The target is a single-stranded DNA-binding protein from Actinomycetes.

Target sequence: MSIQTRDAGAGFIATDPQLTTSESGRARFYARFGQEHFRKEDDGSFTKLETSFHHLVMFGKSAEHAAERFAKGDNFIADGYVRTSTYEKEGGMVESEEFVASRIGHDAARTRYEVDRSPRRDAVNASSFAPPAARSAPATVGL

Starting nanobody (VHH), numbered sequentially along the chain: QVQLQESGGGLVQPGGSLRLSCAASGTIDLFDYAGWYRQAPGKERELVASIANSGKTYYAESVEGRFTISRDNVKNTLYLQMNSLKPEDTAMYYCRDELTGSWGQGTQVTVSS

This is the structural model for those sequences.
């Protein structure tokens, strides 16, 4: 069986995240995100190119978690897919690409943070049962 | 709709200095992510300097140490201080608000004797 892979998007959160309710009644996380671009020159150096800005969307519980844990300026890595959506803008409907993320994490190479490794207090899946394991260990530097 | 207007360009001798300004009108209150670009005749437009929300800056290798990007959030203005100017800096200079993608009209900088 081959390693399963998923499509990834990465960048930085460019606006304050918004948490709202989607048309289907699920939580919806929305923010703009930026991606830096570079061109490798013949001498091995890099020239920074124009930063592009895009739309990041998440739904459901993952959206709620992302809204609690991500802020403008944060560097992230996420898995998901690109979709085209339409929305109303002054005078008509506009098509735009969105990155719809399923999972999101802080980019450890660009972010110092601390990981809370304590056992989960409220399991969303009520069927899971495990005795509490008191494992308090410092994880990483940062917030 | 955002309108950006550069100023401060002109003709200057090699070794001279200029300060470019970019004023925003419309709904831009801050240059959270902004940059200065330039385009010389027959060349592609290139990023010269940028500034992020955190205040982190980037400079093209060709201008590092000579140019300084800054912003004034009270005046809603982006600046480029250009020192030790060289003929190679001759170009049309543009500001950009990166988040909205809006461009200024451009201001010409010409460095010649």
């Amino acid at each position: 069986m081959s390693i399963q892979t998923r499509d990834a998007g990465a960048g930085f959160i460019a606006t304050d995240p918004q948490l709202t309710t989607s048309e289907s009644g699920r939580a919806r996380f929305y923010a703009r995100f930026g991606q830096e671009h570079f061109r490798k020159e013949d001498d091995g150096s890099f020239t920074k190119l124009e930063t592009s800005f895009h739309h990041l969307v998440m739904f459901g519980k993952s959206a709620e978690h992302a809204a609690e844990r991500f802020a403008k300026g944060d560097n992230f890595i996420a898995d998901g897919y690109v979709r085209t959506s339409t929305y109303e803008k002054e005078g008509g409907m506009v098509e735009s690409e969105e990155f719809v993320a399923s999972r999101i994490g802080h980019d450890a190479a660009r972010t110092r943070y601390e990981v809370d490794r304590s056992p989960r207090r409220d399991a969303v899946n009520a069927s899971s049962f495990a005795p509490p394991a008191a494992r308090s260990a410092p994880a990483t530097v940062g917030l | 709709q955002v309108q950006l207007q550069e100023s401060g360009g002109g003709l200057v001798q090699p070794g001279g200095s200029l300060r470019l300004s970019c004023a925003a009108s419309g709904t831009i209150d801050l240059f959270d992510y902004a940059g200065w670009y330039r385009q010389a005749p027959g060349k592609e437009r290139e990023l010269v300097a940028s500034i992020a929300n955190s205040g982190k800056t980037y400079y093209a290798e060709s201008v590092e140490g000579r140019f300084t990007i800054s912003r004034d959030n009270v005046k809603n203005t982006l600046y480029l201080q250009m020192n030790s100017l060289k003929p190679e800096d001759t170009a049309m200079y543009y500001c950009r608000d990166e988040l909205t993608g809006s461009w200024g009209q451009g201001t010409q900088v010409t460095v010649s004797s």

All structures and binding effects described here are computed rather than measured.

## Trial 1: Y33L

With Y33L, predicted binding goes down. In the starting design, the binder's Tyr33 in CDR1 packs against target Phe12, Ala14 and Phe53, whereas the leucine variant has no reliable pose. Leucine is hydrophobic but smaller and not flat, so it probably cannot cover this patch as the tyrosine ring does. The starting design remains the baseline.

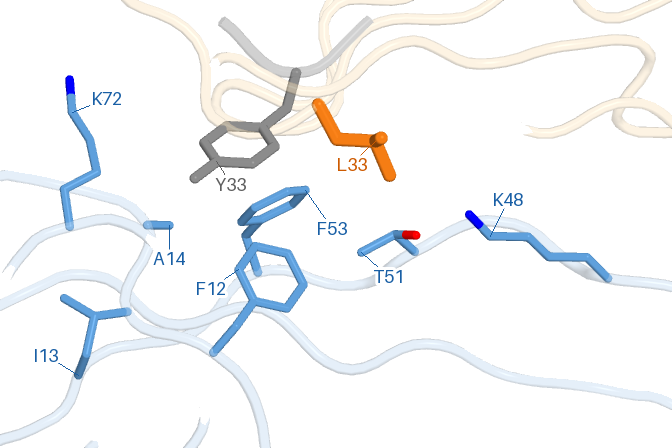
Y33L overlaid on the baseline pose near target Phe12, Ala14 and Phe53, with the old side chain in gray, the new one in orange and target residues in blue. These views use one predicted model apiece and draw its polar contacts as dashes; the description keeps to bonds found in a majority of the models.

## Trial 2: N53F

Predicted binding improves after N53F. The binder's Asn53 in CDR2 only grazes target Lys72, while phenylalanine packs against it. Lysine has a long hydrocarbon stem beneath its charged tip, and a broad ring likely covers more of it than a small amide can. N53F enters the baseline.

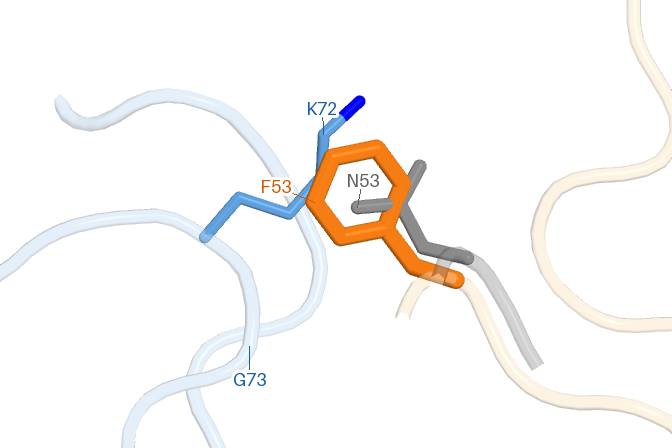
N53F beside target Lys72 and Gly73.

## Trial 3: R96K

If R96K were made, binding would probably be about the same. The binder's Arg96 in CDR3 both packs against target Glu50 and forms a salt bridge with it. Lysine keeps the salt bridge without the packing, which suggests that the positive charge is what matters most here. The baseline retains arginine.

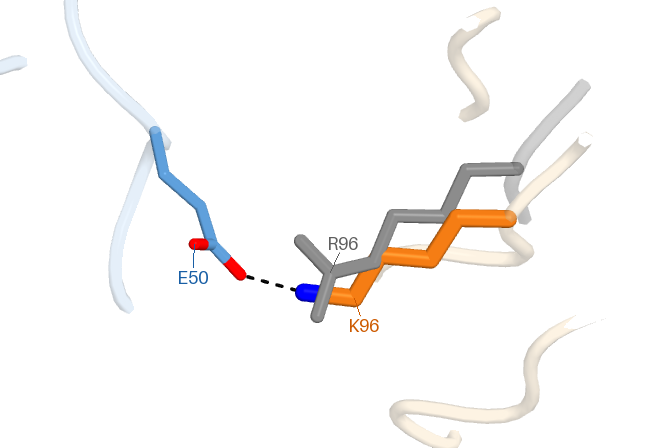
R96K beside target Glu50.

## Trial 4: A52F and K56R

With A52F and K56R together, computed binding goes up. Neither original CDR2 residue makes a lasting contact. The binder's new Phe52 packs against target Phe12 and Glu36, and its Arg56 forms a salt bridge with Glu36, despite lying near the like charge of target Lys48. Binder Tyr33 also gains a hydrogen bond to the backbone of target Ala14.

The ring plausibly fills space that alanine leaves empty, while arginine offers the carboxylate a broader charged group than lysine does. The trial does not separate these contributions, and both mutations are carried forward.

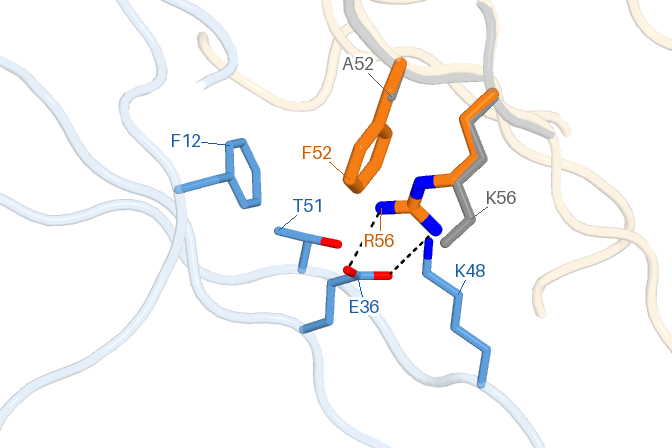
A52F and K56R with target Phe12, Glu36, Lys48 and Thr51.

## Trial 5: R56H

Modelled binding is reduced after R56H. Histidine at this CDR2 position makes no steady contact, so the salt bridge to target Glu36 disappears, as does a hydrogen bond from binder Ser50 to target Lys48. Histidine is shorter than arginine and mostly neutral. The result suggests that pairing with Glu36 is worth more than relief from the nearby charge of Lys48. Arg56 stays.

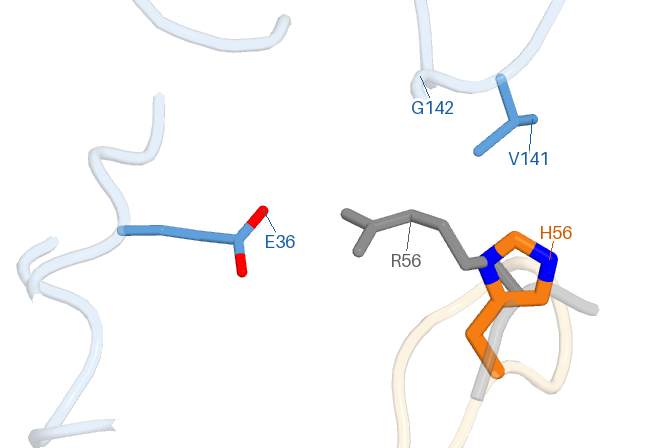
R56H with target Glu36, Val141 and Gly142.

## Trial 6: R56Y, E98F and L99E

If R56Y, E98F and L99E were combined, binding would probably be severely compromised. No dependable pose emerges. In the baseline, binder Arg56 pairs with target Glu36, and in CDR3, Glu98 packs against target Phe53 while Leu99 rests on target Thr15, Arg32 and Phe53. The variant removes a salt bridge partner, adds bulk and puts a charge in place of a hydrophobic contact. Any of these could be responsible, and none is kept.

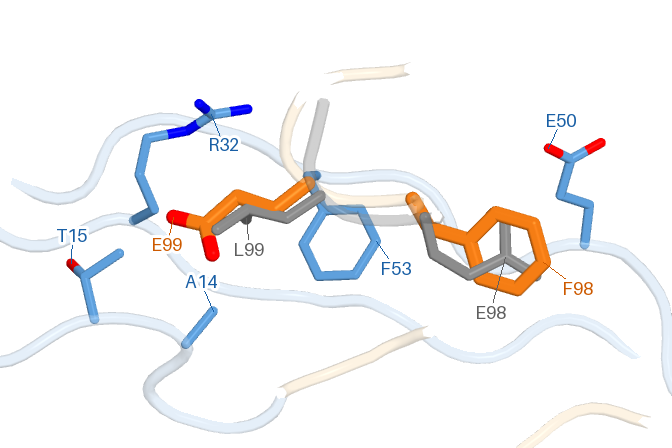
L99E and E98F near target Thr15, Arg32, Glu50 and Phe53.

## Trial 7: D29M and F52V

With D29M and F52V, predicted binding falls. Binder position 29 in CDR1 has no stable contact as either residue. At position 52, valine loses the ring's packing on target Phe12 and only brushes Glu36. The hydrogen bonds from binder Tyr33 to target Ala14 and from binder Ser50 to target Lys48 also go, and binder Arg56 no longer lies near Lys48.

The smaller side chain at 52 is the likelier cause, although it is not tested alone. The baseline is unchanged.

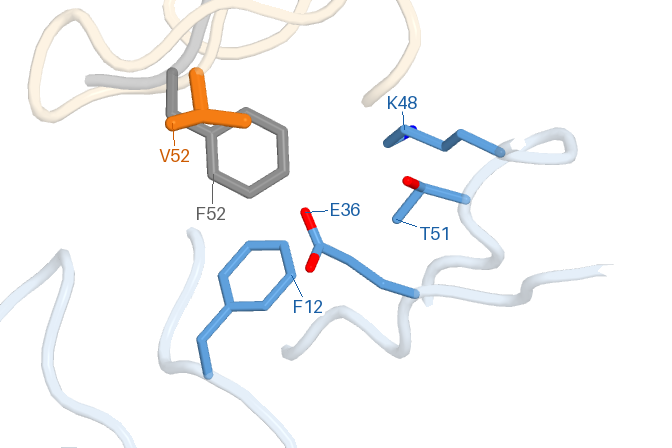
F52V with target Phe12, Glu36, Lys48 and Thr51.

## Trial 8: D32E, Y33H and L99I

Computed binding is greatly reduced after D32E, Y33H and L99I, and the model cannot place the binder with confidence. The mutations look conservative, but each alters a contact residue. Glutamate lengthens the CDR1 acid that pairs with target Lys72, histidine shrinks the ring against target Phe12, Ala14 and Phe53, and isoleucine moves the branch point of the side chain on target Thr15 and Arg32. Shape may therefore matter as well as chemical class. All three are discarded.

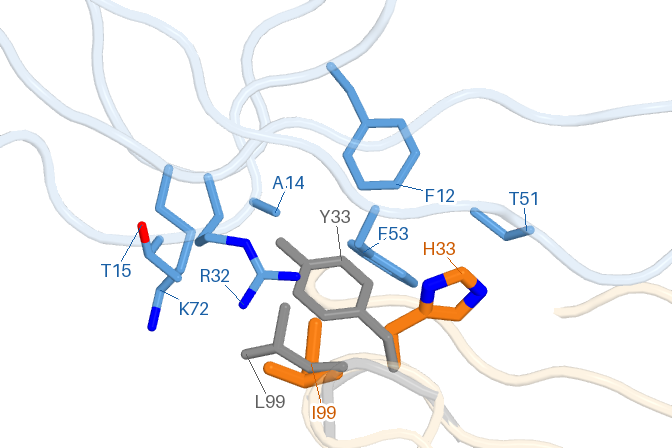
Y33H and L99I overlaid on the baseline pose near target Phe12, Ala14, Thr15, Arg32 and Phe53.

## Trial 9: F53S, R56H and E98L

If F53S, R56H and E98L were made, binding would be expected to suffer badly. The variant has no convincing pose. Serine removes the binder's ring on target Lys72, histidine gives up the charge facing target Glu36, and leucine replaces the acid against target Phe53. R56H alone already lowers predicted binding, so the steeper drop suggests a further cost from one or both of the others. The baseline stands.

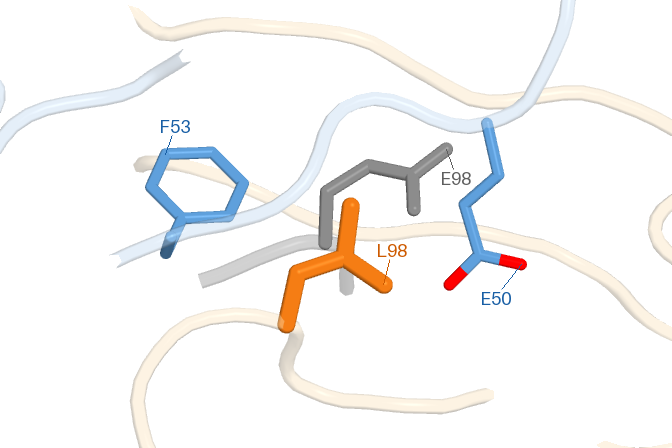
E98L beside target Glu50 and Phe53.

## Trial 10: F52K, R96K and E98L

With F52K, R96K and E98L, modelled binding drops sharply. Binder Lys96 keeps the packing and salt bridge with target Glu50, and Leu98 still packs against target Phe53. In CDR2, Lys52 gives up the ring's packing on target Phe12 and Glu36 and forms a salt bridge with Glu36. Binder Arg56 loses its own bridge to that residue and its proximity to target Lys48, and binder Ser50 loses its hydrogen bond to Lys48.

The new salt bridge thus seems only to replace an existing one, at the expense of packing. R96K is about neutral alone, but the other two mutations cannot be separated. None is adopted.

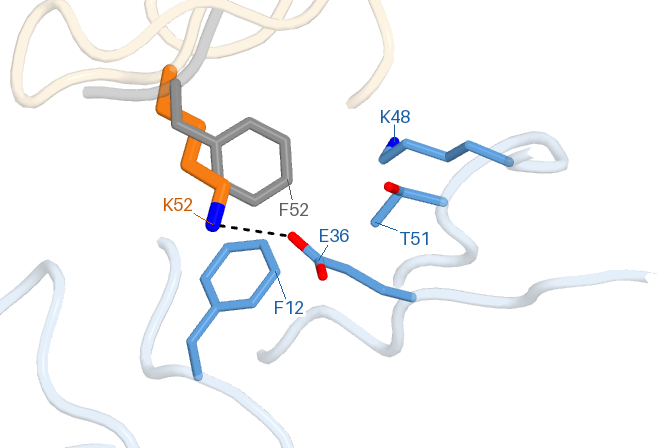
F52K with target Phe12, Glu36, Lys48 and Thr51.

## Trial 11: Y58D, R96N and L99F

Predicted binding is much weaker after Y58D, R96N and L99F, with no trustworthy pose. The binder's Tyr58 in CDR2 packs against target Lys48 and hydrogen bonds to its backbone. Aspartate complements the lysine's charge but lacks the ring's reach and surface. Asparagine cannot form a salt bridge with target Glu50, and phenylalanine may crowd the site on target Thr15, Arg32 and Phe53. The individual costs are unknown, and the baseline is retained.

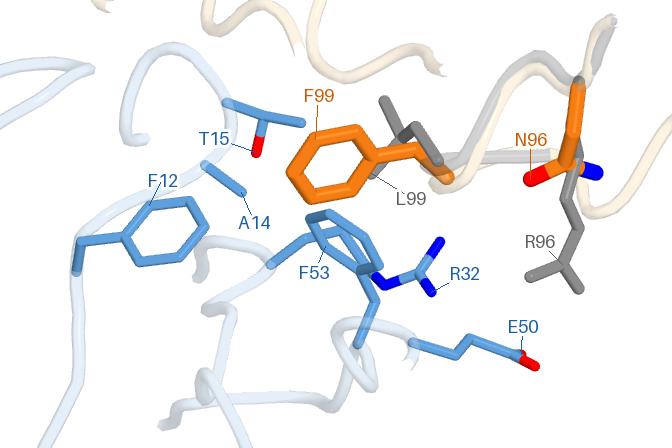
L99F and R96N overlaid on the baseline pose near target Thr15, Arg32, Glu50 and Phe53.

## Trial 12: Y33W

If Y33W were made, binding would probably be heavily compromised. The tryptophan variant finds no reliable pose. Its double ring may be too wide for the space against target Phe12, Ala14 and Phe53, and it lacks the tyrosine hydroxyl that likely provides the bond to the Ala14 backbone. Together with Y33L, this points to a site that is selective about size and shape. Binder Tyr33 stays.

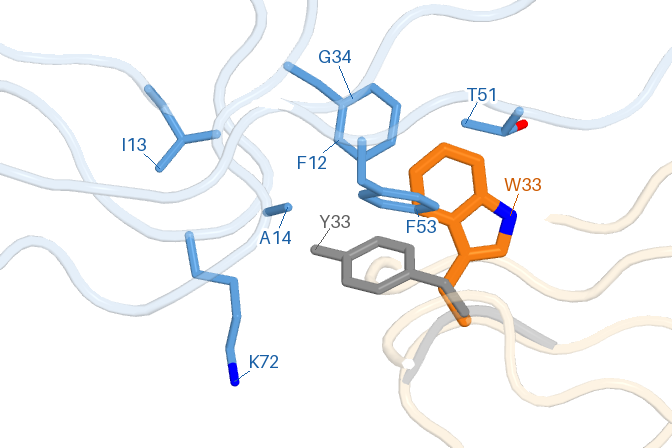
Y33W overlaid on the baseline pose near target Phe12, Ala14, Gly34 and Phe53.

## Trial 13: F31L, E98D and T100S

With F31L, E98D and T100S, predicted binding rises. Binder positions 31 in CDR1 and 100 in CDR3 make no steady contact before or after, and Asp98 packs against target Phe53 as glutamate does. The new interaction is elsewhere: binder Asp29 joins Asp32 in forming a salt bridge with target Lys72.

The smaller side chains may let the loops settle differently, but the contacts do not reveal which mutation is responsible. All three join the baseline.

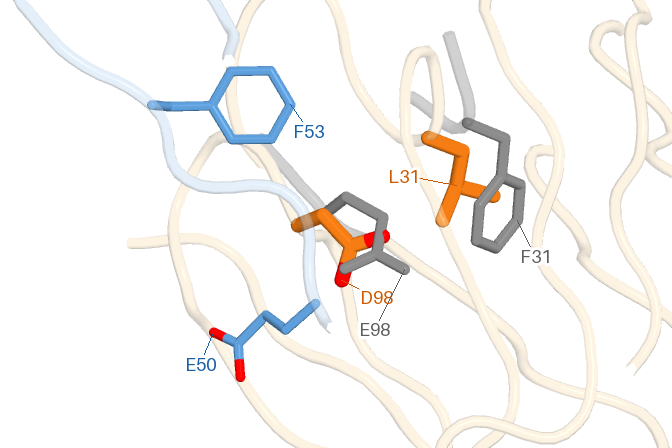
E98D and F31L, with target Glu50 and Phe53.

## Trial 14: D32G

Modelled binding is strongly reduced after D32G. Glycine makes no lasting contact, so binder position 32 loses its salt bridge to target Lys72. The bridge from binder Asp29 goes too, and binder Arg56 is no longer close to target Lys48. Asp32 appears to anchor CDR1 on Lys72, and the flexibility of glycine may further loosen the loop. The baseline keeps Asp32.

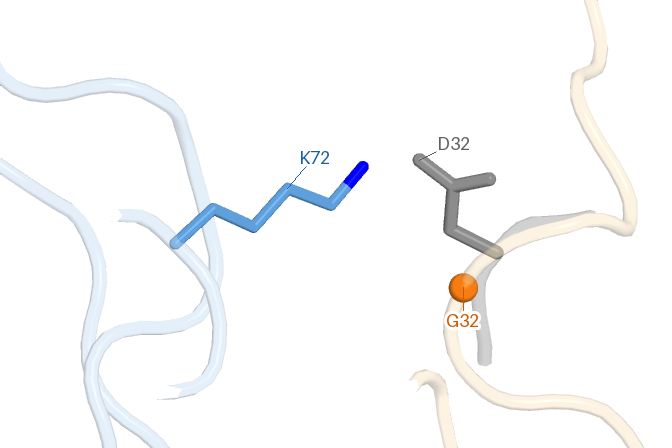
D32G beside target Lys72.

## Trial 15: Y33H and R96L

If Y33H and R96L were combined, binding would likely be far weaker. The pose becomes uncertain. Histidine offers a smaller, more polar ring to target Phe12, Ala14 and Phe53, and uncharged leucine cannot pair with target Glu50. Two separate points of attachment are altered at once, so the loss cannot be assigned to either. Neither mutation is carried forward.

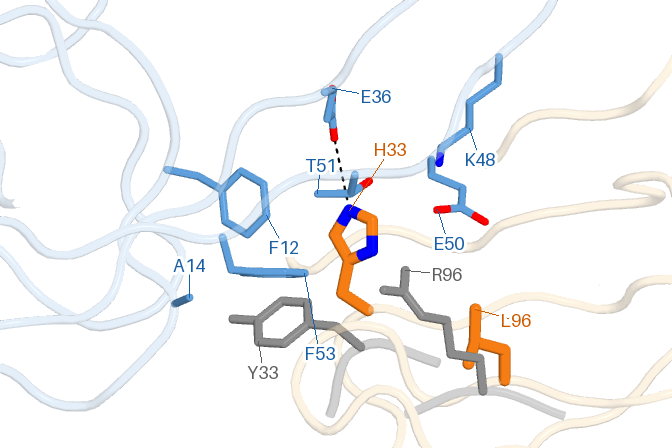
Y33H and R96L near target Phe12, Ala14, Glu50 and Phe53.

## Trial 16: Y33H and F52L

With Y33H and F52L, computed binding goes down steeply, and the pose shifts. Binder His33 still touches target Phe12 but leaves Ala14 and Phe53, instead packing against target Thr51 and hydrogen bonding to Glu36. Binder Leu52 keeps contact with Glu36 but not Phe12.

Binder Ser50, Phe53 and Tyr58 gain packing on target Lys48, Gly73 and Phe38, respectively. However, binder Arg56 loses its salt bridge to Glu36 and its proximity to Lys48, and Tyr58 loses its bond to the Lys48 backbone. The new contacts apparently cannot replace those made with two larger rings around Phe12. The baseline does not change.

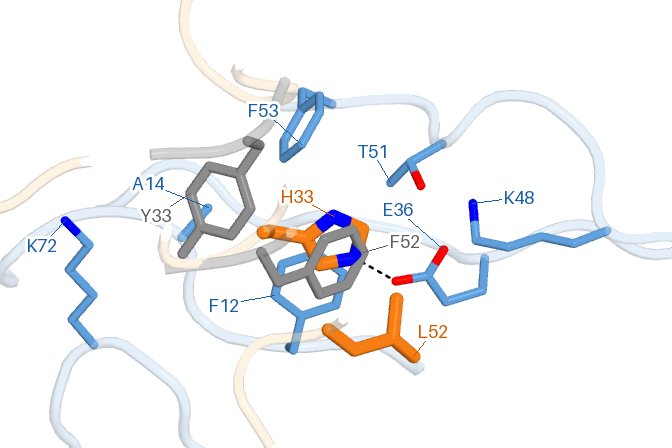
Y33H and F52L near target Phe12, Ala14, Glu36, Thr51 and Phe53.

## Trial 17: Y33F, F52L and F53N

Predicted binding is far lower after Y33F, F52L and F53N, and no clear pose is found. Binder Phe33 has no hydroxyl to offer the target Ala14 backbone, Leu52 presents less surface to target Phe12, and Asn53 reverses the earlier gain at target Lys72. Because these changes come together, the value of the hydroxyl alone remains unknown. The mutations are not kept.

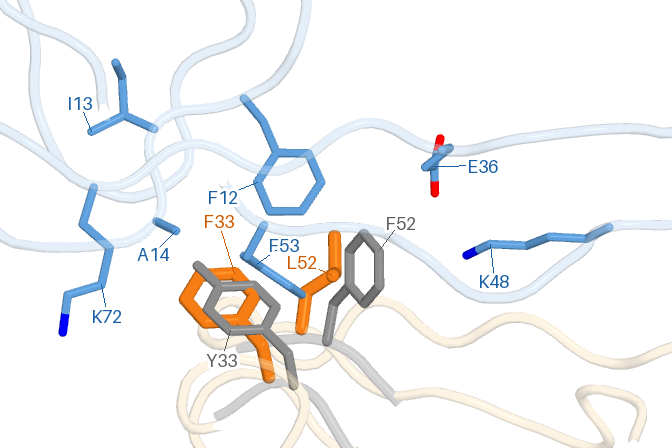
Y33F and F52L near target Phe12, Ala14, Glu36 and Phe53.

## What the predictions favor

The best design is the baseline from trial 13, carrying F31L, A52F, N53F, K56R, E98D and T100S. Its predicted binding is far better than that of the starting design, and its interface is modelled with confidence.

Final sequence: QVQLQESGGGLVQPGGSLRLSCAASGTIDLLDYAGWYRQAPGKERELVASIFFSGRTYYAESVEGRFTISRDNVKNTLYLQMNSLKPEDTAMYYCRDDLSGSWGQGTQVTVSS

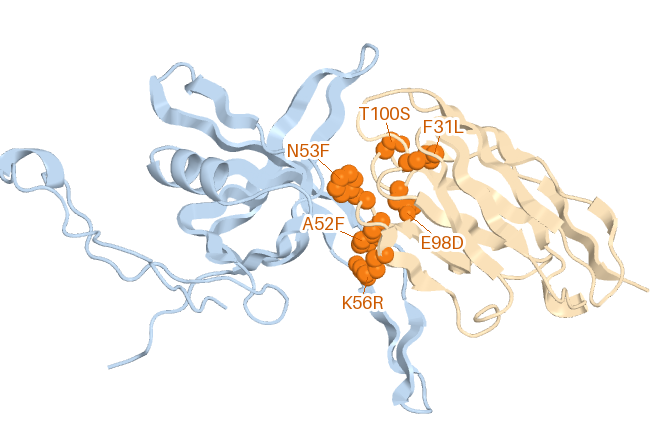
The final complex, with the target in pale blue, the binder in pale orange and side chains that differ from the start as orange spheres.

The predictions favor aromatic packing around target Phe12. Binder Tyr33 covers Phe12, Ala14 and Phe53 of the target and bonds to the Ala14 backbone, while binder Phe52 spans Phe12 and Glu36. Every variant that replaces either ring ranks lower, although only Y33L and Y33W are tested alone. Binder Asp98 and Leu99 add packing on target Phe53, with Leu99 extending to Thr15 and Arg32. Leucine is the safest choice at 99, though its replacements appear only in combinations.

The target's charged residues call for matched partners. Target Lys72 takes the acids at binder positions 32 and 29, with a ring at 53 alongside. Target Glu36 is best served by arginine at 56, and target Glu50 by arginine or lysine at 96. Target Lys48 is held by packing from binder Tyr58 and framework Leu47, and by the Tyr58 bond to its backbone.

The predictions argue against resizing Tyr33, removing the acid at 32 or putting histidine at 56. Less directly, they also disfavor a smaller or charged residue at 52 and a neutral one at 96. A new contact should not be counted as a gain if it displaces existing packing or salt bridges.